The target was PCu(A)C, a bacterial copper chaperone. Its site lay across several strands and loops and a short helical stretch, offering nonpolar side chains, exposed backbone groups and acidic residues.

Target sequence: MLPLVGSLGVAALVGCGPGTSRIEVADAVVPVPATADSAAIYLRITNDGDADDRLLKVSTPRAELTTLHKTTVDPDGRATMAGVGSVKIPAGETVSLSPGGLHLMMLQPDRLAAGDTVDLTLTFEQAGTVTVPATVTDDIDDVVGRG

The starting design was an 82-residue helical minibinder: SEERERIYRKYARKAAKAKTASELREILEELSKEAGIEVGQEAFFLVLLLKQLERLKGRFSKDFKSFDDAFYNYFSDLARRQ

Folding the sequences together gives this model.
Amino acid sequence: MLPLVGSLGVAALVGCGPGTSRIEVADAVVPVPATADSAAIYLRITNDGDADDRLLKVSTPRAELTTLHKTTVDPDGRATMAGVGSVKIPAGETVSLSPGGLHLMMLQPDRLAAGDTVDLTLTFEQAGTVTVPATVTDDIDDVVGRG
Amino acid sequence: SEERERIYRKYARKAAKAKTASELREILEELSKEAGIEVGQEAFFLVLLLKQLERLKGRFSKDFKSFDDAFYNYFSDLARRQ
């Protein structure tokens, strides 16, 4: 008999832990790259859960390496790009990886043509791995207009 | 330098109007040839960033000078680094 009288606490424990992230990834696109040595990936990450998460890395069979980058623009319009180690995805929020902020960069990608699909594996600290397709697009509005 | 500024300003206007990644690539290739500078994927990413900021016009126009100025500053700095 495991009636769990201590399971008033167990029922609370069985009702799931205090917080979990719930990650959805959407709108993943890769602009047709200007050169063969790298390509950007833009997407949105929504955390519908109760706990913060972090995007730790991204991979794809279509590139040797994928890195996280942030672009900043100073008041004079000068832009810089720098690598970052991870991206926080706060509970209840959507984080957009777009040209005006964070993006993923594929290094030494395969040839990419408009209409191609690039399969992405995103690794989150709490949620683990999420696999989504990204579409290679020539249309700048797919990249900049929807954020 | 005045000639380079004229070139960068001309290509800034062309880049601002580009609708496709292919058009933008061609514009940056022409800029590279006319200005005598190497232009790579970093420049392509920068211009996409500037176009997104332009789409958010209220923020870009309020807090930053302009697309043309940001474009000019970036390529002038890029040329200096080469």

All structures and binding effects here were computed, and only experiments could confirm them. Each round made one substitution in the template, the best binder so far, and was compared with it. At the outset, binder residues 19 to 24 lay against the target's Asp138 and Ile140, while the binder's third helix ran across the target's Ala34, Met81, Val73, Pro99 and Val144.

Round 1 put leucine in place of Gln52, which was predicted to be severely damaging. The glutamine had hydrogen-bonded to the target's Ser98 and Gly100 backbone while resting on Pro99 and Val144. The variant could not be placed reliably, but a branched hydrocarbon may have suited this partly polar spot badly.

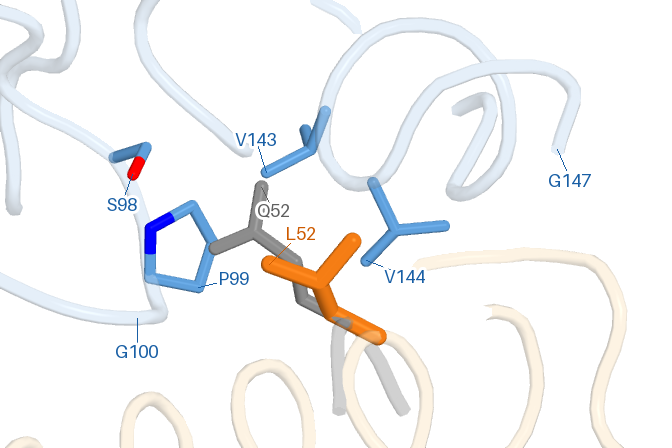
Leucine in place of Gln52 near the target's Ser98, Pro99 and Val144, with the old side chain gray, the new one orange and target residues blue. These views use one predicted model apiece and draw its polar contacts as dashes; some don't hold up in repeat predictions, and the text doesn't count them.

Serine in place of Gln52, in round 2, was predicted to be tolerated, with no real gain, and the template stayed. Serine still touched the target's Pro99 and Val144 but made neither hydrogen bond. Losing those bonds was therefore unlikely to be the whole reason for leucine's result.

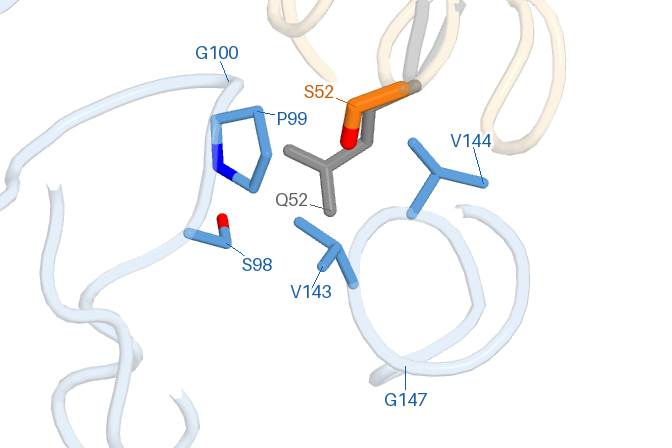
Serine in place of Gln52, with the target's Ser98, Pro99 and Val144.

Round 3 tried methionine in place of Arg25 and gave a poorer predicted binder. Arginine had leaned on the target's Ala34. Methionine offered length without charge, but no dependable arrangement emerged to show what had changed.

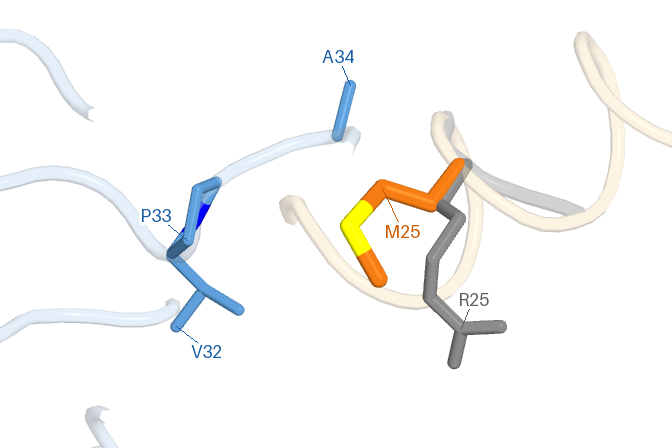
Methionine in place of Arg25, beside the target's Val32, Pro33 and Ala34.

With glycine in place of Ala21, the round 4 design was expected to be a stronger binder, and it became the template. Position 21 kept its backbone hydrogen bonds to the target's Asp138 but lost its packing there. The binder's Gln52 also switched its backbone partner from the target's Gly100 to Gly145. These shifts did not clearly explain the gain.

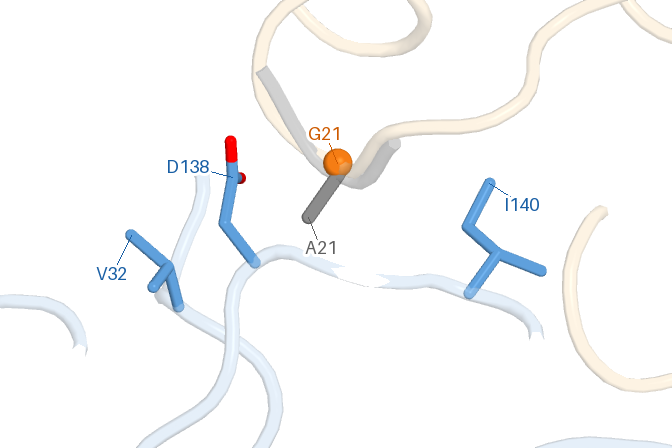
Glycine in place of Ala21, with the target's Val32, Asp138 and Ile140.

Leucine in place of Arg25 was predicted to be damaging in round 5. In this template, arginine hydrogen-bonded to the target's Val32 backbone as well as touching Ala34. The variant's position was uncertain, but neither leucine nor methionine could donate such a bond, suggesting a preference for a polar tip.

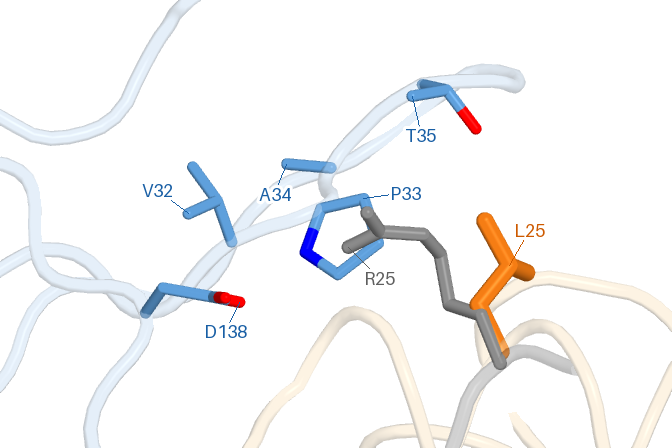
Leucine in place of Arg25, near the target's Val32 and Ala34.

In round 6, lysine in place of Arg55 was predicted to be neutral and was not adopted. Lysine reproduced the salt bridge to the target's Asp141 and the packing against Val144 and Gly145. Either long, positive side chain apparently served.

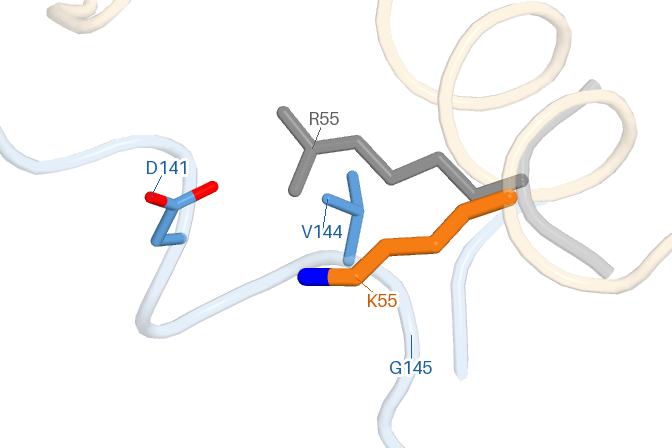
Lysine in place of Arg55, with the target's Asp141, Val144 and Gly145.

Round 7 introduced asparagine in place of Ser22, and a weaker binder was expected. Serine had hydrogen-bonded to the target's Asp138 through both backbone and side chain, whereas asparagine only grazed Asp138 and Val32. The short hydroxyl probably had the reach that this close approach required.

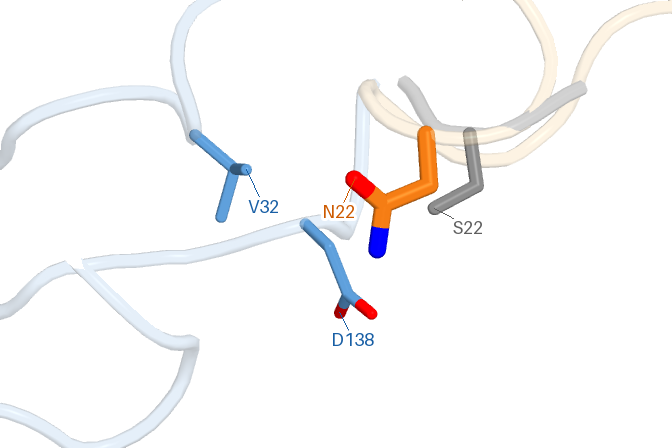
Asparagine in place of Ser22, beside the target's Val32 and Asp138.

Leucine in place of Asp63 made round 8 a poorer predicted binder. Both residues merely brushed the target's Pro75, so local contacts offered little explanation. Farther away, the binder's Gln52 lost its hold on the target's Pro99 and returned from Gly145 to Gly100.

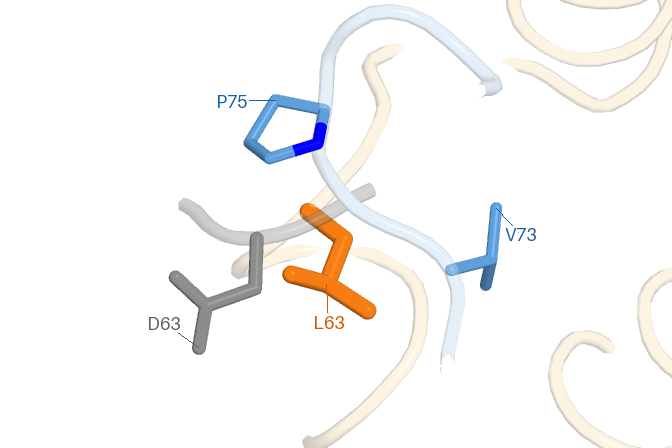
Leucine in place of Asp63, near the target's Val73 and Pro75.

Round 9 placed methionine in place of Gly21, which was predicted to be highly advantageous. The backbone bonds to the target's Asp138 survived, and the new side chain settled against Pro31, Asp138 and Ile140. It probably filled a largely nonpolar space that glycine had left open. Although the binder's Arg25 and Gln41 lost contact with the target's Ala34, this design became the template.

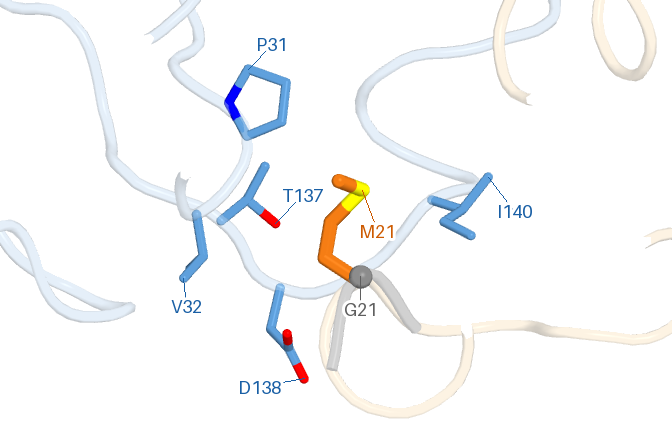
Methionine in place of Gly21, with the target's Pro31, Asp138 and Ile140.

Asparagine in place of Met21, in round 10, was expected to give a much weaker binder. It still met the target's Pro31 and Asp138 and added a hydrogen bond to the Thr137 backbone, but no longer reached Ile140. The polar bond seemed a poor exchange for nonpolar packing.

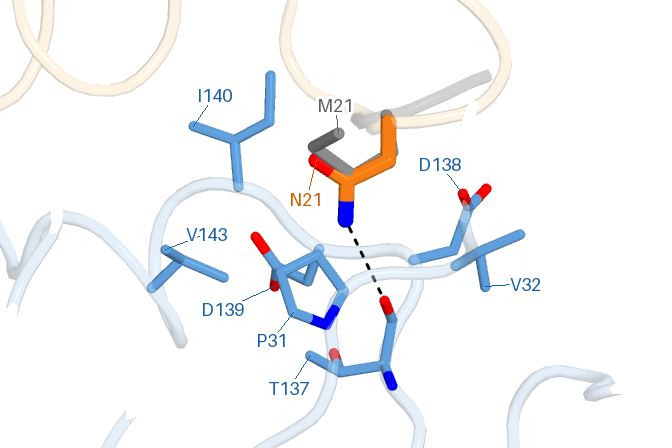
Asparagine in place of Met21, among the target's Pro31, Thr137, Asp138 and Ile140.

For round 11, glutamine in place of Leu49 produced a better predicted binder and was carried forward with Met21. Glutamine preserved leucine's packing on the target's Val73 and Gly100 and added a hydrogen bond to the Val73 backbone. Here a polar group was gained without sacrificing that packing, which plausibly explained the benefit. The binder's Phe45 also picked up the target's Thr71.

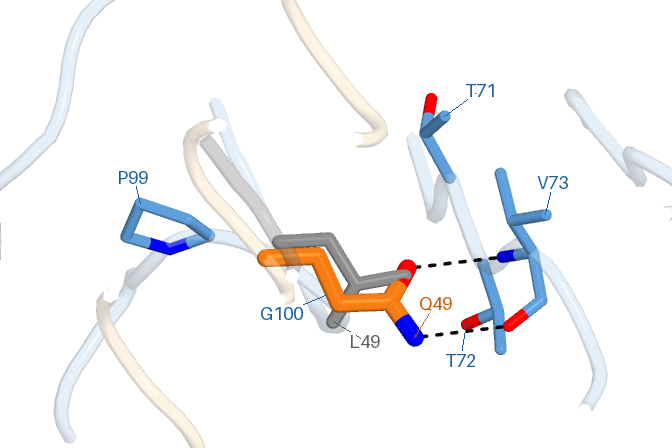
Glutamine in place of Leu49, with the target's Thr71, Val73 and Gly100.

Glutamate in place of Arg81 was predicted to be damaging in round 12. Arginine had only skimmed the target's Gly77, and glutamate made no lasting contact, leaving the cause unclear. The added negative charge may have been unwelcome near the target's Asp74 and Asp76. The binder's Phe45 also lost the target's Thr71 and His103.

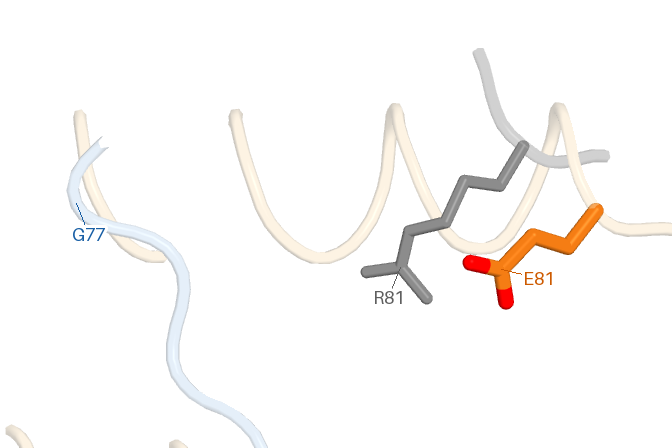
Glutamate in place of Arg81, near the target's Gly77.

Round 13 tested phenylalanine in place of Met21; it was predicted to be tolerated, about level with the template, which stayed. The ring retained methionine's partners and extended to the target's Thr137, Asp139 and Val143. Meanwhile the binder's Leu48 lost the target's Ile140, and Gln52 lost Val144, perhaps cancelling the gain.

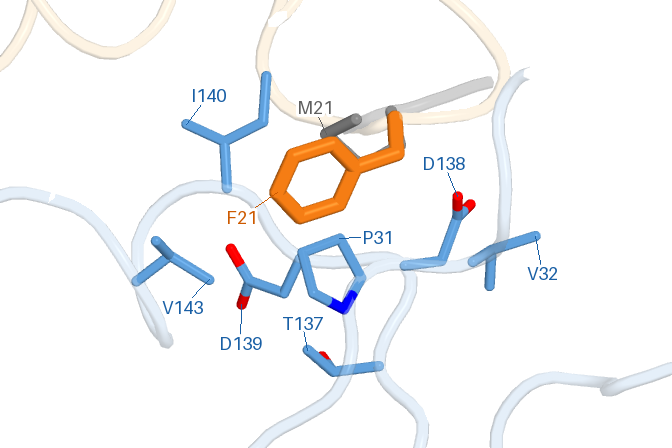
Phenylalanine in place of Met21, with the target's Pro31, Ile140 and Val143.

With tyrosine in place of Leu48, round 14 yielded a far poorer predicted binder. Leucine had rested on the target's Pro99 and Ile140. Tyrosine kept Pro99 and reached Pro31, Tyr42 and Val143, but gave up Ile140. Its bulk may have disturbed the helix's seating, since the binder's Glu42 and Phe45 also lost contacts.

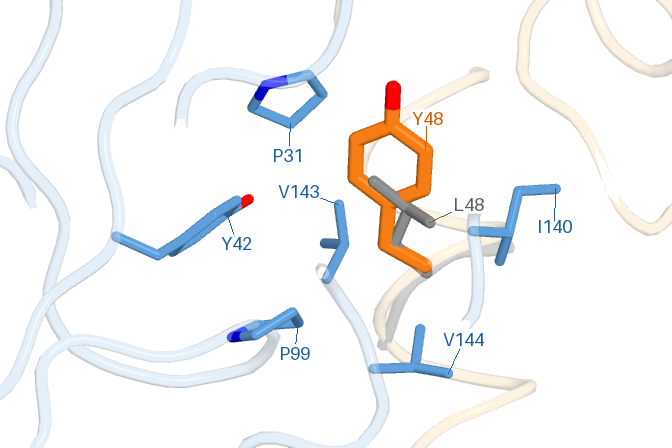
Tyrosine in place of Leu48, among the target's Tyr42, Pro99, Ile140 and Val143.

Glycine in place of Phe45 was expected to make a weaker binder in round 15. The ring had covered the target's Ala40, Thr71, Met81, His103 and Met105, while glycine came only faintly into contact with Tyr42 and Pro99. Uncovering this broad patch was the likely cost, and glycine also tends to destabilize helices.

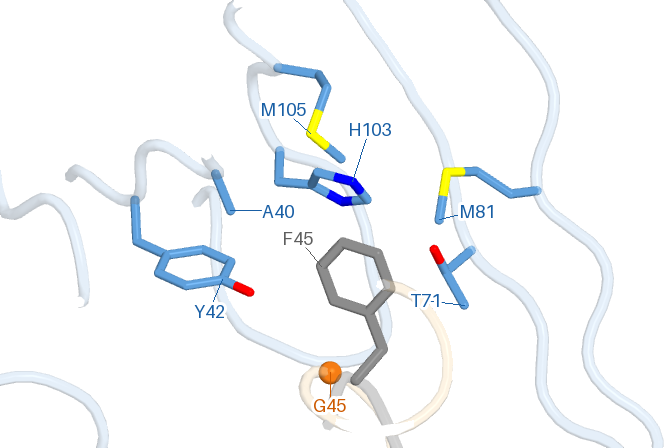
Glycine in place of Phe45, with the target's Ala40, Met81, His103 and Met105.

In round 16, lysine in place of Met21 was predicted to be severely damaging. No trustworthy complex was obtained. Lysine is long and flexible like methionine, but burying its charge beside the target's Pro31 and Ile140 would presumably have been costly.

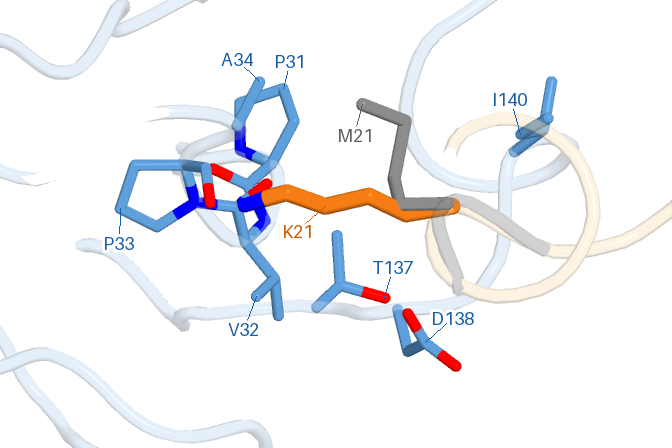
Lysine in place of Met21, laid onto the earlier design's pose near the target's Pro31, Asp138 and Ile140.

Round 17 used tyrosine in place of Met21 and gave a much poorer predicted binder. Tyrosine kept methionine's contacts and, like phenylalanine, reached the target's Asp139 and Val143. The contrast between the rings pointed to the hydroxyl, which made no hydrogen bond to the target and may have fitted badly. The binder's Gln49 also lost its bond to the target's Val73.

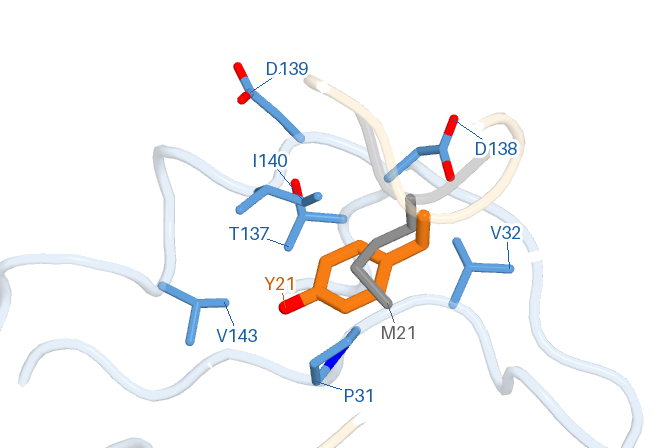
Tyrosine in place of Met21, with the target's Pro31, Asp139, Ile140 and Val143.

Serine in place of Leu48, in round 18, was expected to leave a far weaker binder. It abandoned the target's Pro99 and Ile140 and scarcely reached Val144. Together with tyrosine, this suggested that the space called for a medium-sized nonpolar side chain.

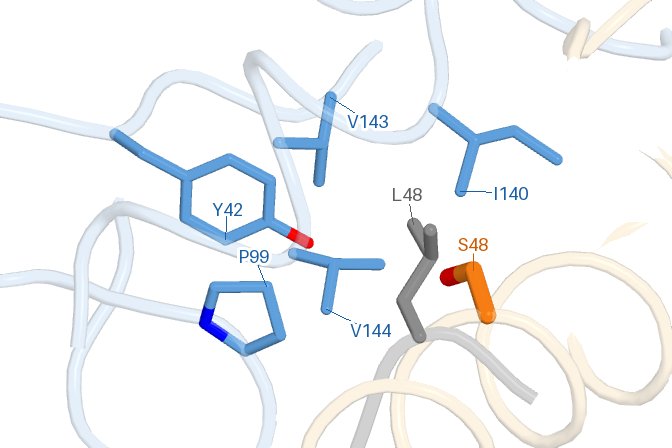
Serine in place of Leu48, near the target's Pro99, Ile140 and Val144.

Leucine in place of Met21 was predicted to be damaging in round 19. It touched the same target residues, Pro31, Asp138 and Ile140, and kept the backbone bonds, so its own contacts did not explain the decline. Its branched shape may have shifted the binder, whose Phe45, Arg55 and Asn73 each lost a contact.

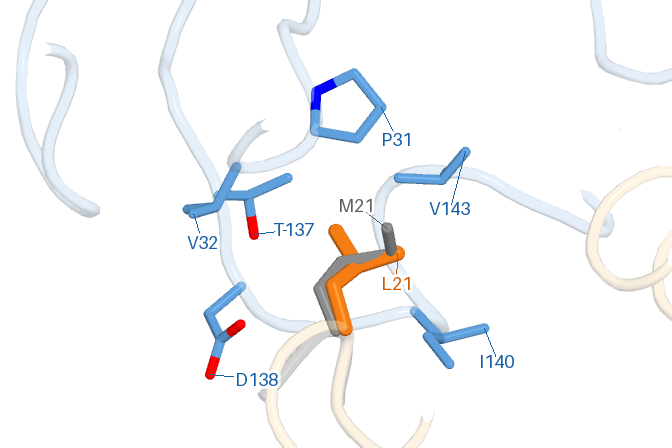
Leucine in place of Met21, with the target's Pro31, Asp138 and Ile140.

The best design overall came from round 11, carrying methionine in place of Ala21 and glutamine in place of Leu49. It was expected to be a far stronger binder than the starting design, and its interface was modelled with confidence.

Final sequence: SEERERIYRKYARKAAKAKTMSELREILEELSKEAGIEVGQEAFFLVLQLKQLERLKGRFSKDFKSFDDAFYNYFSDLARRQ

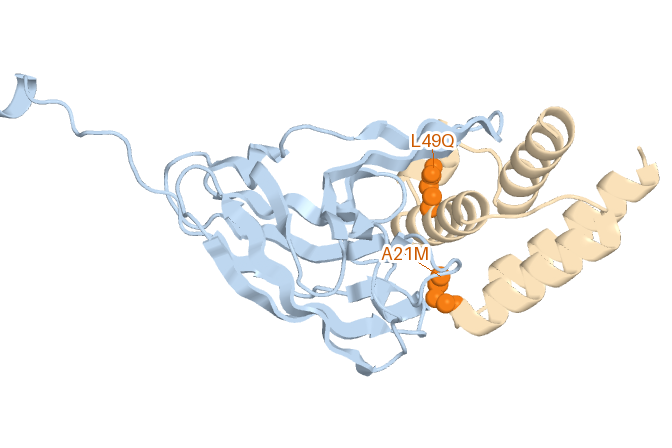
The whole final complex, with the target pale blue, the binder pale orange and the side chains that differ from the start as orange spheres.

Overall, the predictions favored well-fitted nonpolar packing at three binder positions. Position 21 did best with methionine or phenylalanine against the target's Pro31 and Ile140, position 48 with leucine on Pro99 and Ile140, and position 45 with phenylalanine over the patch around Met81 and Met105.

Around these, they favored polar groups with specific partners: the backbone of binder residue 21 and the hydroxyl of Ser22 at the target's Asp138, glutamine at 49 for the target's Val73 backbone, and arginine or lysine at 55 for the target's Asp141. Binder position 52 accepted glutamine or serine.

The predictions disfavored polar or charged side chains at binder position 21, and to a lesser degree leucine there. They also argued against tyrosine or serine at 48, glycine at 45, asparagine at 22, leucine at 52 and nonpolar replacements for Arg25. Even at the interface's edge, the binder's Asp63 and Arg81 were better retained than exchanged for leucine and glutamate, respectively.